# Side-chain edits in a nanobody against a bacterial DUF4258 domain-containing protein

A binder to a surface of mixed chemistry has to cover nonpolar side chains without leaving nearby charges and backbone groups stripped of water and unpaired. The site on this bacterial DUF4258 domain-containing protein posed that problem, with leucines, prolines and a tryptophan lying among charged residues on strands and loops. All structures and outcomes described here were computed, and no affinity was measured.

Target sequence: MLHDIREKIGRRQYEFSRHALDRMIIRDISVAEIEEAIQNSAKIIEDYPENKYGPSCLILGLTDAGRPLHIQCSHPTRTLLKIITVYEPNPMFWIGWRVRKGGKVH

Starting nanobody: QWQLVESGGGLVQAGGSLRLSCTASGFTFSSYFMGWYRQTAGNEREWVAFITNRGYIKYADSVKGRFTISRDNAKNTVYLQMNSLKPEDTAVYYCAANNLDIDPEIHWGQGTPVTVSS

In silico complex, binder last:
């Protein structure tokens, strides 16, 4: 799955949800940073096959500057991959950037 | 064998400064994210700052502008420069290390106590 996601990013076969675009502005996250994070040290850390809006997964990656990002995207089953949301994980809620602390969002 | 050893804590008056150090051994320091956390009695550890293996830095809002994190890979050491200290900064300060490519477990130091008097 990750290989196919990286292929779609490299071929520019992806789009942003409105929510992802709003989050990018509020959190000062660029398109370049998202592409870097997916192409560099990306790992799929959660999978959501039963998601209400279609199958999706959560990716952890690092930008070229070493900024950790979480990127939620659709499974790469359609022509365009959808970037659903993006944020820098808060260490108050994520153990080692990968594991949810306590299972609740605060 | 993993080791993280904090130093530089102590008693300081409000408005003063302290510099904490954490020296690491038993792992490839330059590949690890380093961080500082603090804890008061009866509360969970609170994140203060982190610095990634590539030098990206982030601070908790409560310390932004007053605290500076840095690292020296040649000395296997991470620092926390604490300026304009307030009584609410009183806590035990812990050095933390983890690597995103390995098990997500955070490795902790033993802690160094900081007391800021009014």
């Amino acid at each position: 799955m990750l290989h196919d996601i990286r292929e779609k990013i490299g071929r520019r076969q992806y789009e942003f949800s409105r929510h992802a675009l709003d989050r990018m502005i509020i959190r000062d996250i660029s398109v370049a940073e998202i592409e870097e994070a997916i192409q560099n040290s990306a790992k799929i850390i959660e999978d959501y096959p039963e998601n209400k809006y279609g199958p999706s997964c959560l990716i952890l990656g690092l930008t070229d500057a070493g900024r950790p990002l979480h990127i939620q995207c659709s499974h790469p089953t359609r022509t365009l991959l959808k970037i659903i949301t993006v944020y820098e994980p808060n260490p108050m809620f994520w153990i080692g950037w990968r594991v949810r602390k306590g299972g609740k969002v605060h | 064998q993993w080791q993280l050893v904090e130093s530089g804590g102590g008693l300081v008056q409000a408005g003063g400064s302290l510099r904490l150090s954490c020296t690491a051994s038993g792992f490839t320091f330059s590949s690890y994210f380093m961080g500082w956390y603090r804890q008061t009695a009866g509360n969970e550890r609170e994140w203060v700052a982190f610095i990634t293996n590539r030098g990206y830095i982030k601070y908790a809002d409560s310390v932004k502008g007053r605290f500076t994190i840095s690292r020296d890979n040649a000395k296997n050491t991470v620092y926390l420069q604490m300026n304009s200290l307030k009584p609410e900064d009183t806590a035990v300060y812990y050095c933390a290390a983890n690597n995103l490519d390995i098990d997500p477990e955070i490795h902790w130091g033993q802690g160094t106590p900081v007391t800021v008097s009014s």

Residues are numbered sequentially along each chain, not by an antibody scheme. In the starting model, the binder's CDR2 lay along the target's Ala65 to Pro68 and reached Glu88, CDR1 met Leu62, Pro68 and Trp97, and CDR3 extended over Lys43, Leu60, Ile95 and Arg98. Each design below carried one edit to the running best and was ranked against it.

## 1. Y56F

With Y56F in CDR2, the design was predicted to bind far more weakly than the start. Binder Tyr56 had rested against the target's Gly66, Arg67 and Pro68 and hydrogen-bonded to Glu88, whereas the variant could not be placed reliably. Phenylalanine lacks only the hydroxyl, which suggested that the bond to Glu88 mattered.

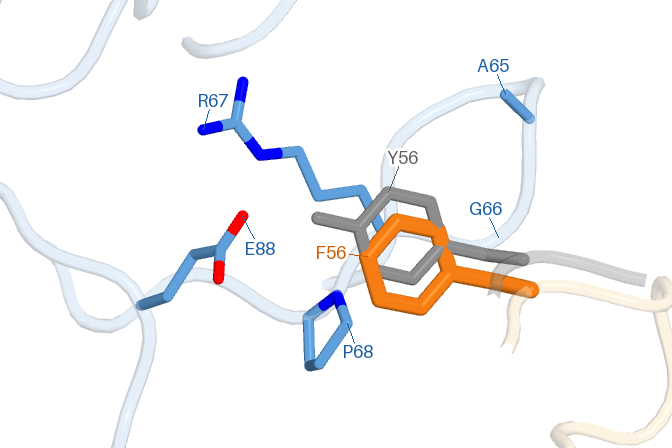
Y56F beside target Gly66, Arg67, Pro68 and Glu88, with the old side chain gray, the new one orange and target residues blue. These views use one predicted model apiece and draw its polar contacts as dashes; the text counts only contacts that most of the models share.

## 2. L100P

L100P in CDR3 improved predicted binding and was carried forward. Binder Leu100 had touched the target's Leu60, Leu62 and Trp97. Proline lay against target Arg98 instead and preserved the backbone hydrogen bond to it, while binder Asn98 came to rest on target Trp97. Because proline restricts the backbone, it may have held the loop in a shape suited to the site.

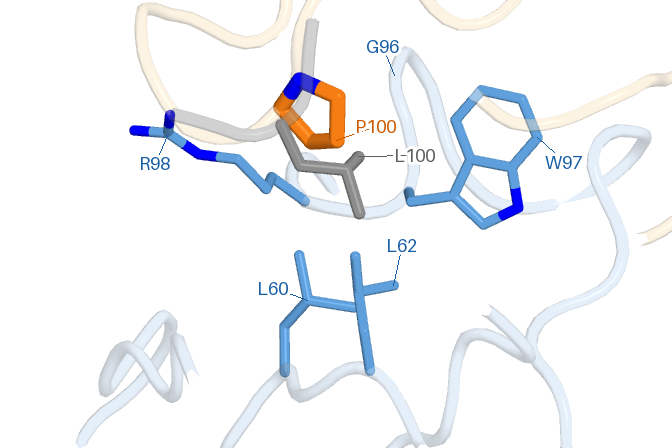
L100P with target Leu60, Leu62, Trp97 and Arg98.

## 3. N53W

Predicted binding was essentially unchanged by N53W in CDR2, and the edit was not kept. Binder Asn53 had made no consistent contact, whereas tryptophan reached target Leu62. Binder Phe33 gained contact with target Pro68, but binder Arg54 left target Gly66, so gains and losses may have cancelled.

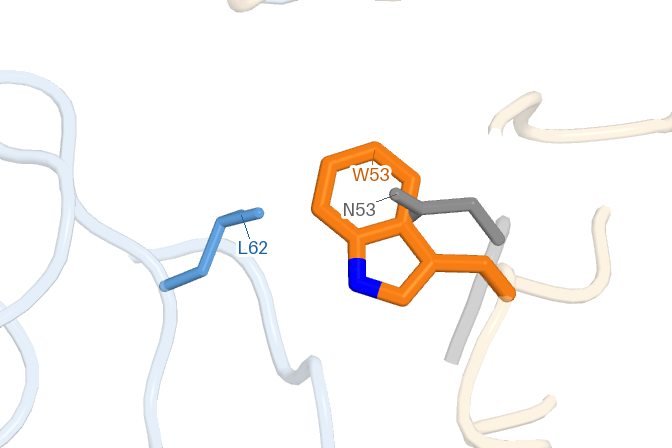
N53W beside target Leu62.

## 4. P104H

The CDR3 edit P104H ranked higher and joined L100P in the running best. Binder Pro104 had lain against the target's Arg98 and Val99; histidine retained Val99 and reached Ile95. Elsewhere, binder Phe33 and Pro100 gained contact with target Pro68 and Trp97, respectively, and binder Asp101 hydrogen-bonded to target Ser41. The benefit may have come partly from a resettling of CDR3.

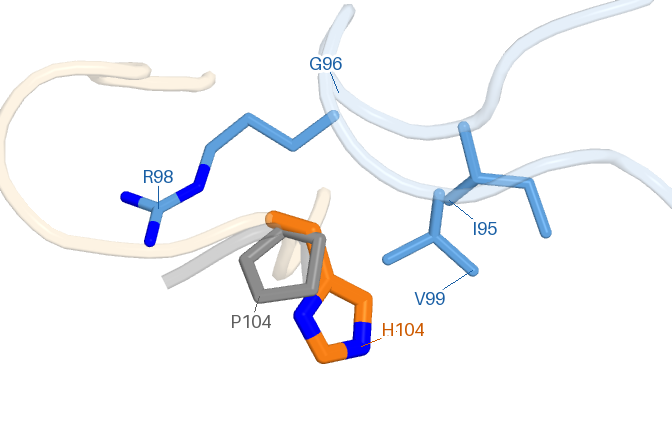
P104H with target Ile95, Arg98 and Val99.

## 5. F33Y

In CDR1, F33Y was computed to be strongly unfavorable. Binder Phe33 had sat among the target's Leu62, Pro68 and Trp97. Tyrosine kept only Trp97 of these and hydrogen-bonded to the backbone of target Gly66. The nanobody shifted, binder Thr52 lost its own bond to that glycine, and binder Tyr56 left target Pro68. Satisfying the added hydroxyl apparently disturbed the fit of CDR2.

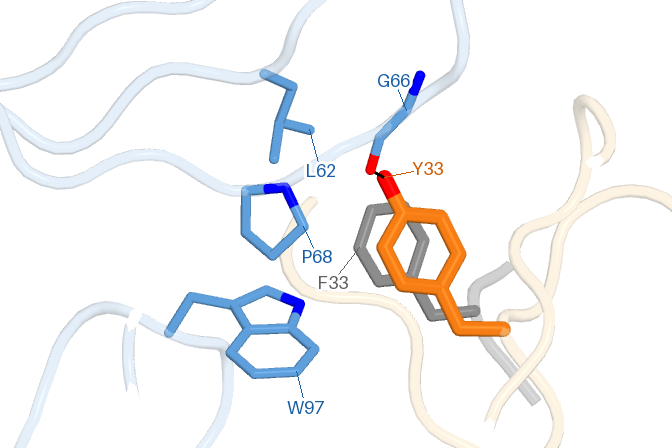
F33Y among target Leu62, Gly66, Pro68 and Trp97.

## 6. Y56L

Y56L in CDR2 gave a far poorer predicted binder. Binder Tyr56 had been hydrogen-bonded to the target's Arg67 and Glu88 and in contact with Pro68. With leucine, no dependable binding arrangement emerged. Leucine has neither a flat ring nor a hydrogen-bond donor, so the result was consistent with the need for a donor inferred from Y56F.

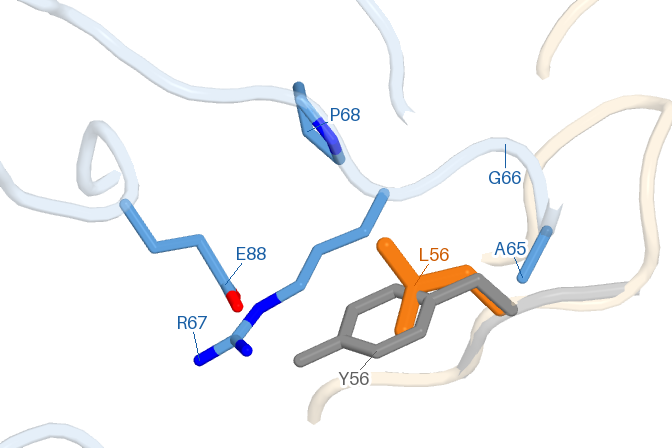
Y56L laid onto the earlier design's pose, with target Arg67, Pro68 and Glu88.

## 7. R54Y

The design carrying R54Y in CDR2 ranked far lower. Binder Arg54 had run along the target's Ala65 and Gly66 and hydrogen-bonded to the backbone of Asp64. A rigid ring may follow this turn less readily than a long, flexible donor, but the variant's placement was too uncertain for contacts to confirm this.

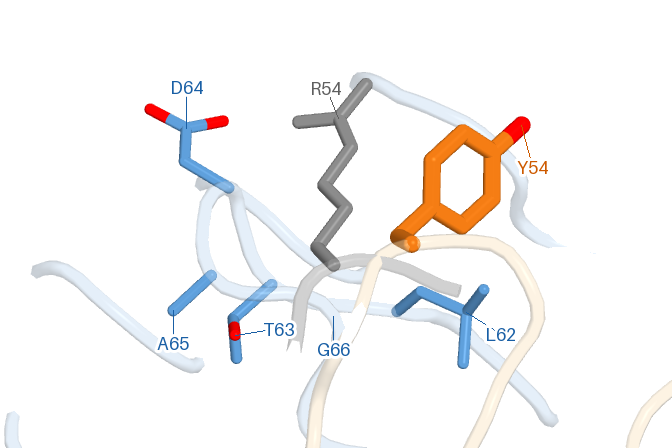
R54Y beside the target segment from Leu62 to Gly66.

## 8. F50V

F50V in CDR2 greatly reduced predicted binding. Binder Phe50 had bridged the target's Pro68, Pro91 and Trp97, whereas valine touched only Trp94. Binder Phe33, Asn98 and His104 also lost contacts. New polar interactions, including a salt bridge from binder Lys58 to target Glu88, did not compensate. Valine was probably too short to fill this nonpolar patch.

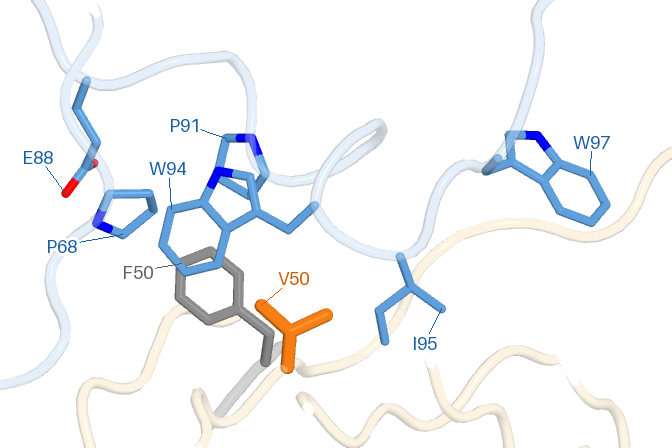
F50V with target Pro68, Pro91, Trp94 and Trp97.

## 9. F33H

With F33H in CDR1, the nanobody was predicted to bind much more weakly. Histidine stayed on target Trp97 but gave up phenylalanine's contacts with Leu62 and Pro68, and binder His104 came away from target Ile95 and Val99. As with tyrosine, a more polar ring seemed poorly matched to these hydrocarbon neighbors.

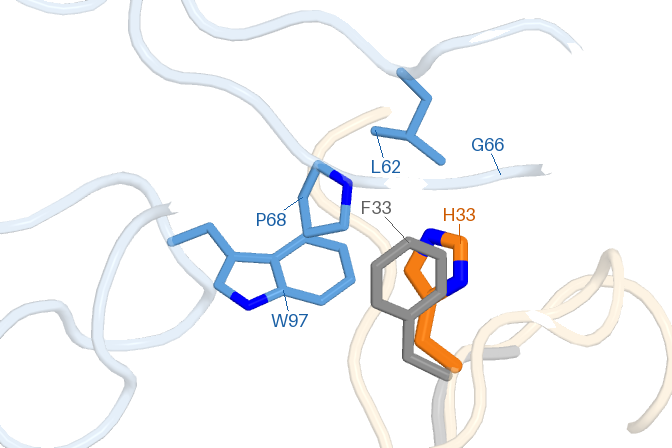
F33H among target Leu62, Pro68 and Trp97.

## 10. D101F

D101F in CDR3 was computed to be favorable and entered the running best. Binder Asp101 had hydrogen-bonded to target Ser41 and, through its backbone, to target Lys43. Phenylalanine instead spread across the target's Ser41, Ala42, Leu60, Gly61 and Leu62. Binder Arg54 moved its hydrogen bond from the backbone of target Asp64 to that of Thr63, and binder Lys58 formed a salt bridge with target Glu88. Covering this uncharged surface with a ring was plausibly worth more than the bonds of a carboxylate, which is costly to remove from water.

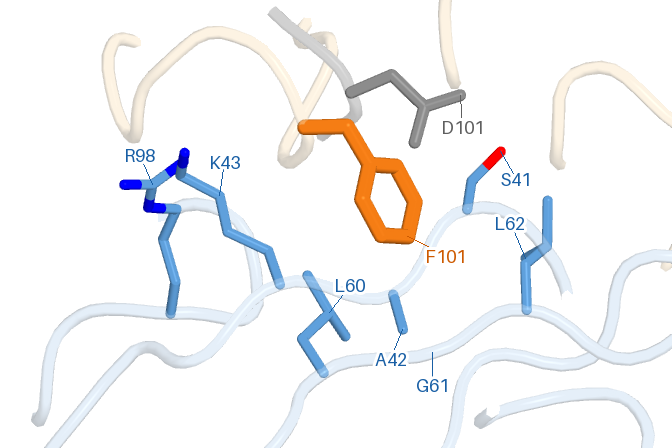
D101F with target Ser41 to Lys43 and Leu60 to Leu62.

## 11. R54T

Predicted binding was reduced by R54T in CDR2. Binder Arg54 had contacted the target's Leu62 and Gly66 and hydrogen-bonded to the backbone of Thr63. Threonine bonded to the Gly66 backbone but supplied none of that packing. Together with R54Y, this suggested that the position benefited from both reach and flexibility.

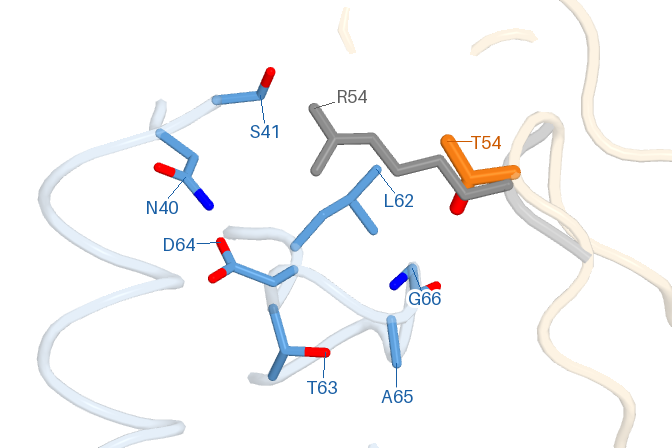
R54T beside target Leu62, Thr63 and Gly66.

## 12. F50M

The CDR2 edit F50M ranked lower. Methionine retained target Trp97 but lost the contacts that binder Phe50 had made with target Pro68 and Pro91, and a new hydrogen bond from binder Asn98 to target Trp97 did not offset this. Aromatic faces stack well on proline rings, which may explain why neither methionine nor valine was an adequate substitute.

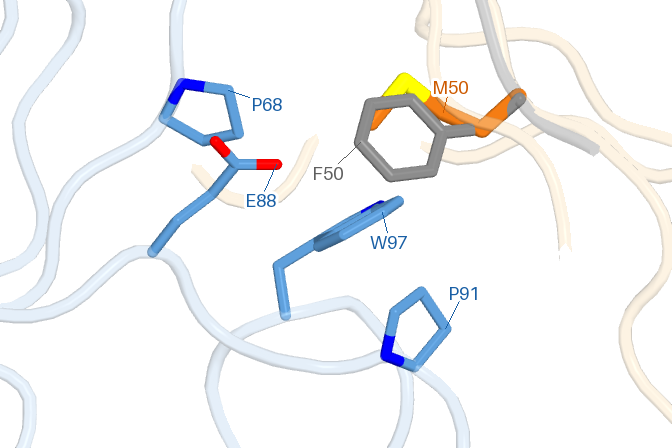
F50M with target Pro68, Pro91 and Trp97.

## 13. F33M

F33M in CDR1 produced a poorer predicted binder. Methionine preserved phenylalanine's contacts with the target's Leu62 and Trp97 but missed Pro68, and contacts elsewhere were both gained and lost. Every replacement of binder Phe33 had lost target Pro68, which suggested that the ring's shape mattered along with its nonpolar character.

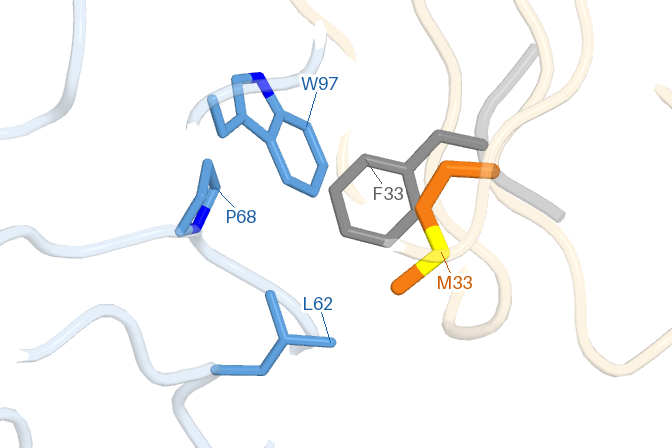
F33M among target Leu62, Pro68 and Trp97.

## 14. F101L

F101L in CDR3 left predicted binding about the same, and phenylalanine was retained. Leucine still covered the target's Ser41 and Leu62, although it no longer reached Ala42, Leu60 or Gly61. A fairly large nonpolar side chain thus appeared sufficient here, even without a ring.

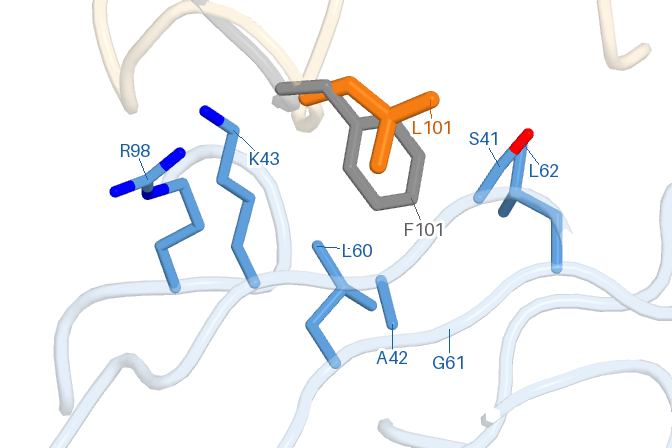
F101L with target Ser41, Ala42 and Leu60 to Leu62.

## 15. P100M

In CDR3, P100M was computed to be unfavorable. Like proline, methionine touched the target's Leu60 and Trp97 and made a backbone hydrogen bond to Arg98. It added target Leu62 and Pro68 but stopped packing against Arg98, and binder Phe101 lost target Ala42, Leu60 and Gly61. The longer side chain may have competed with its neighbor for surface, or the loop may have loosened without proline.

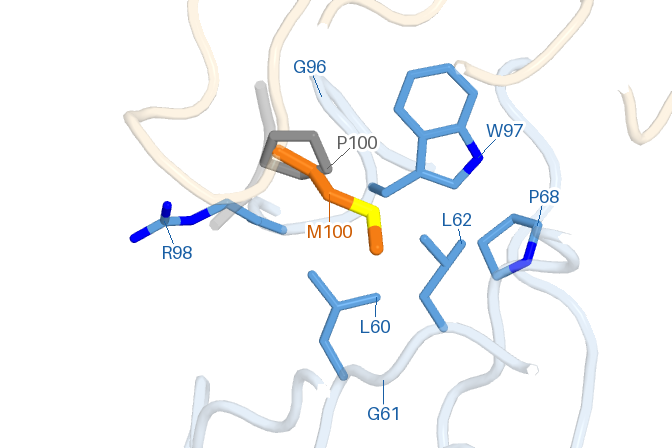
P100M with target Leu60, Leu62, Pro68, Trp97 and Arg98.

## 16. N98Y

The design with N98Y in CDR3 was predicted to bind far more weakly. Binder Asn98 had rested on target Trp97; tyrosine kept that contact and added target Gly96, and further contacts appeared elsewhere. These changes did not explain the drop, although a bulky ring may have strained the loop.

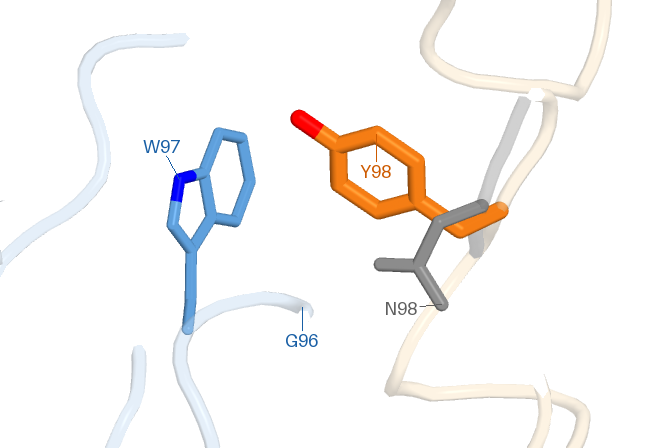
N98Y beside target Gly96 and Trp97.

## 17. F101A

F101A in CDR3 reduced predicted binding. Alanine vacated the surface around target Ser41 and Leu62 that binder Phe101 had covered, and only grazed target Lys43 and Arg98. Binder Arg54 and Pro100 also lost target Leu62 and Leu60, respectively. Set beside the leucine variant, this suggested that D101F had helped by adding nonpolar bulk, beyond any effect of removing a charge.

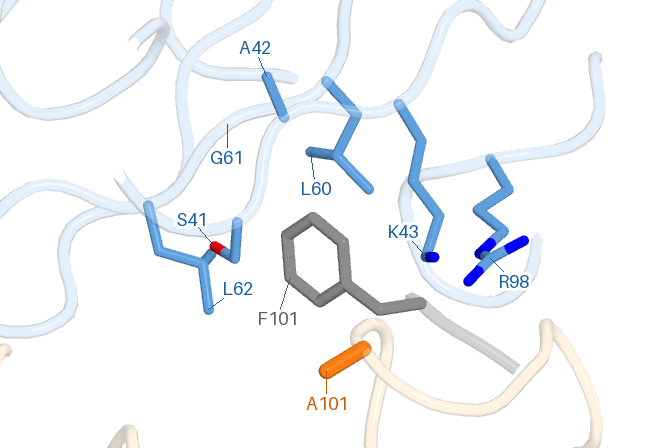
F101A with target Ser41, Lys43, Leu60, Leu62 and Arg98.

## 18. D103S

With D103S in CDR3, the design was predicted to bind more tightly and became the running best. Binder Asp103 had only brushed target Arg98, and serine made similarly faint contact with target Gly96 and Arg98. The contacts did not account for the gain; an effect on loop shape or solvation was possible.

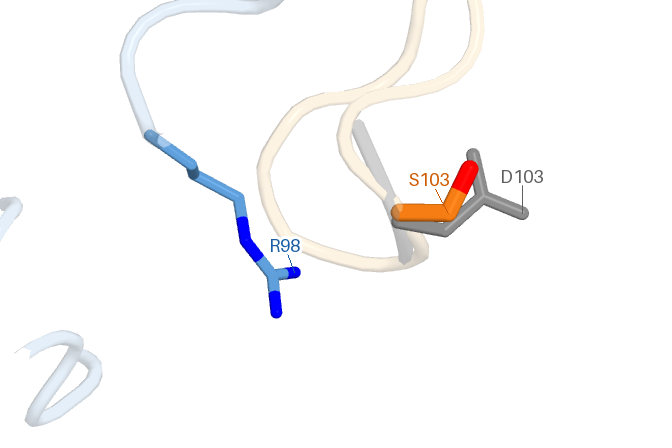
D103S near target Arg98.

## 19. Y56W

Y56W in CDR2 ranked about level with the running best and was not adopted. Like tyrosine, tryptophan lay on the target's Gly66, Arg67 and Pro68 and hydrogen-bonded to Glu88. It traded packing against target Glu88 for Ala65, while binder Pro100 lost its packing against target Arg98. The indole NH probably stood in for the hydroxyl, a role that neither phenylalanine nor leucine could fill.

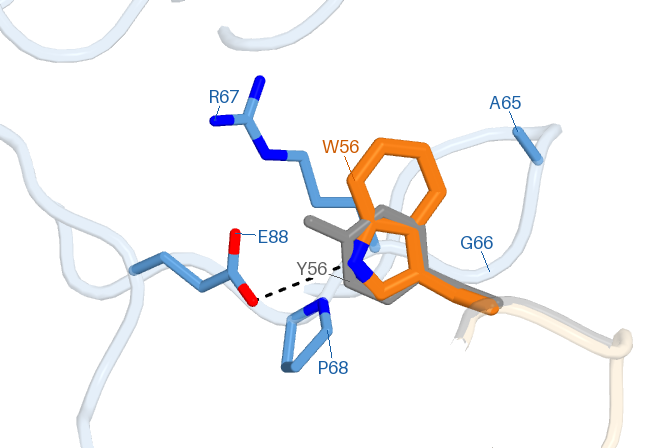
Y56W with target Ala65 to Pro68 and Glu88.

## The final design and the preferences of the site

The best design overall was design 18, which carried L100P/D101F/D103S/P104H. It ranked far higher than the start, and its interface was predicted with confidence.

Final nanobody: QWQLVESGGGLVQAGGSLRLSCTASGFTFSSYFMGWYRQTAGNEREWVAFITNRGYIKYADSVKGRFTISRDNAKNTVYLQMNSLKPEDTAVYYCAANNPFISHEIHWGQGTPVTVSS

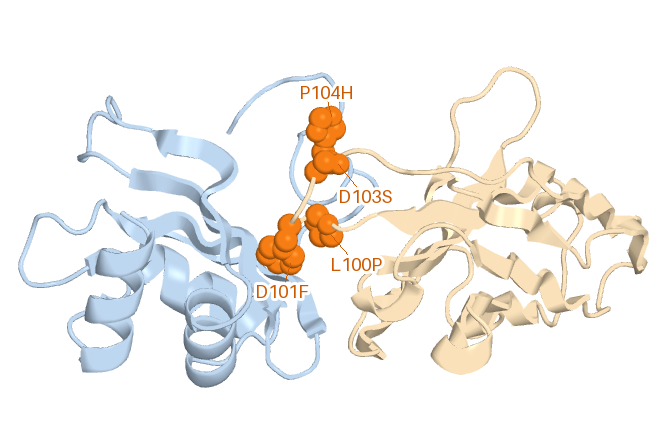
The whole final complex, with the target pale blue, the binder pale orange and side chains that differ from the start as orange spheres.

The predictions favored a nonpolar aromatic core, with binder Phe33 and Phe50 together covering the target's Leu62, Pro68, Pro91 and Trp97. Beside it, they favored an aromatic hydrogen-bond donor at binder position 56, either tyrosine or tryptophan, to pair with target Glu88, and a long, flexible arginine at position 54. Binder Trp47, Thr52 and Lys58 also contacted the target, but their importance was not tested.

In CDR3, the predictions favored proline at position 100, phenylalanine or leucine at 101 over target Ser41 and Leu62, serine rather than aspartate at 103, and histidine at 104 against target Ile95, Arg98 and Val99.

The binder substitutions to avoid, on these predictions, were polar rings or methionine at 33, valine or methionine at 50, tyrosine or threonine at 54, side chains lacking a donor at 56, and alanine or aspartate at 101. Tyrosine at 98 and methionine at 100 were also disfavored, even though each touched more of the target than the residue it replaced.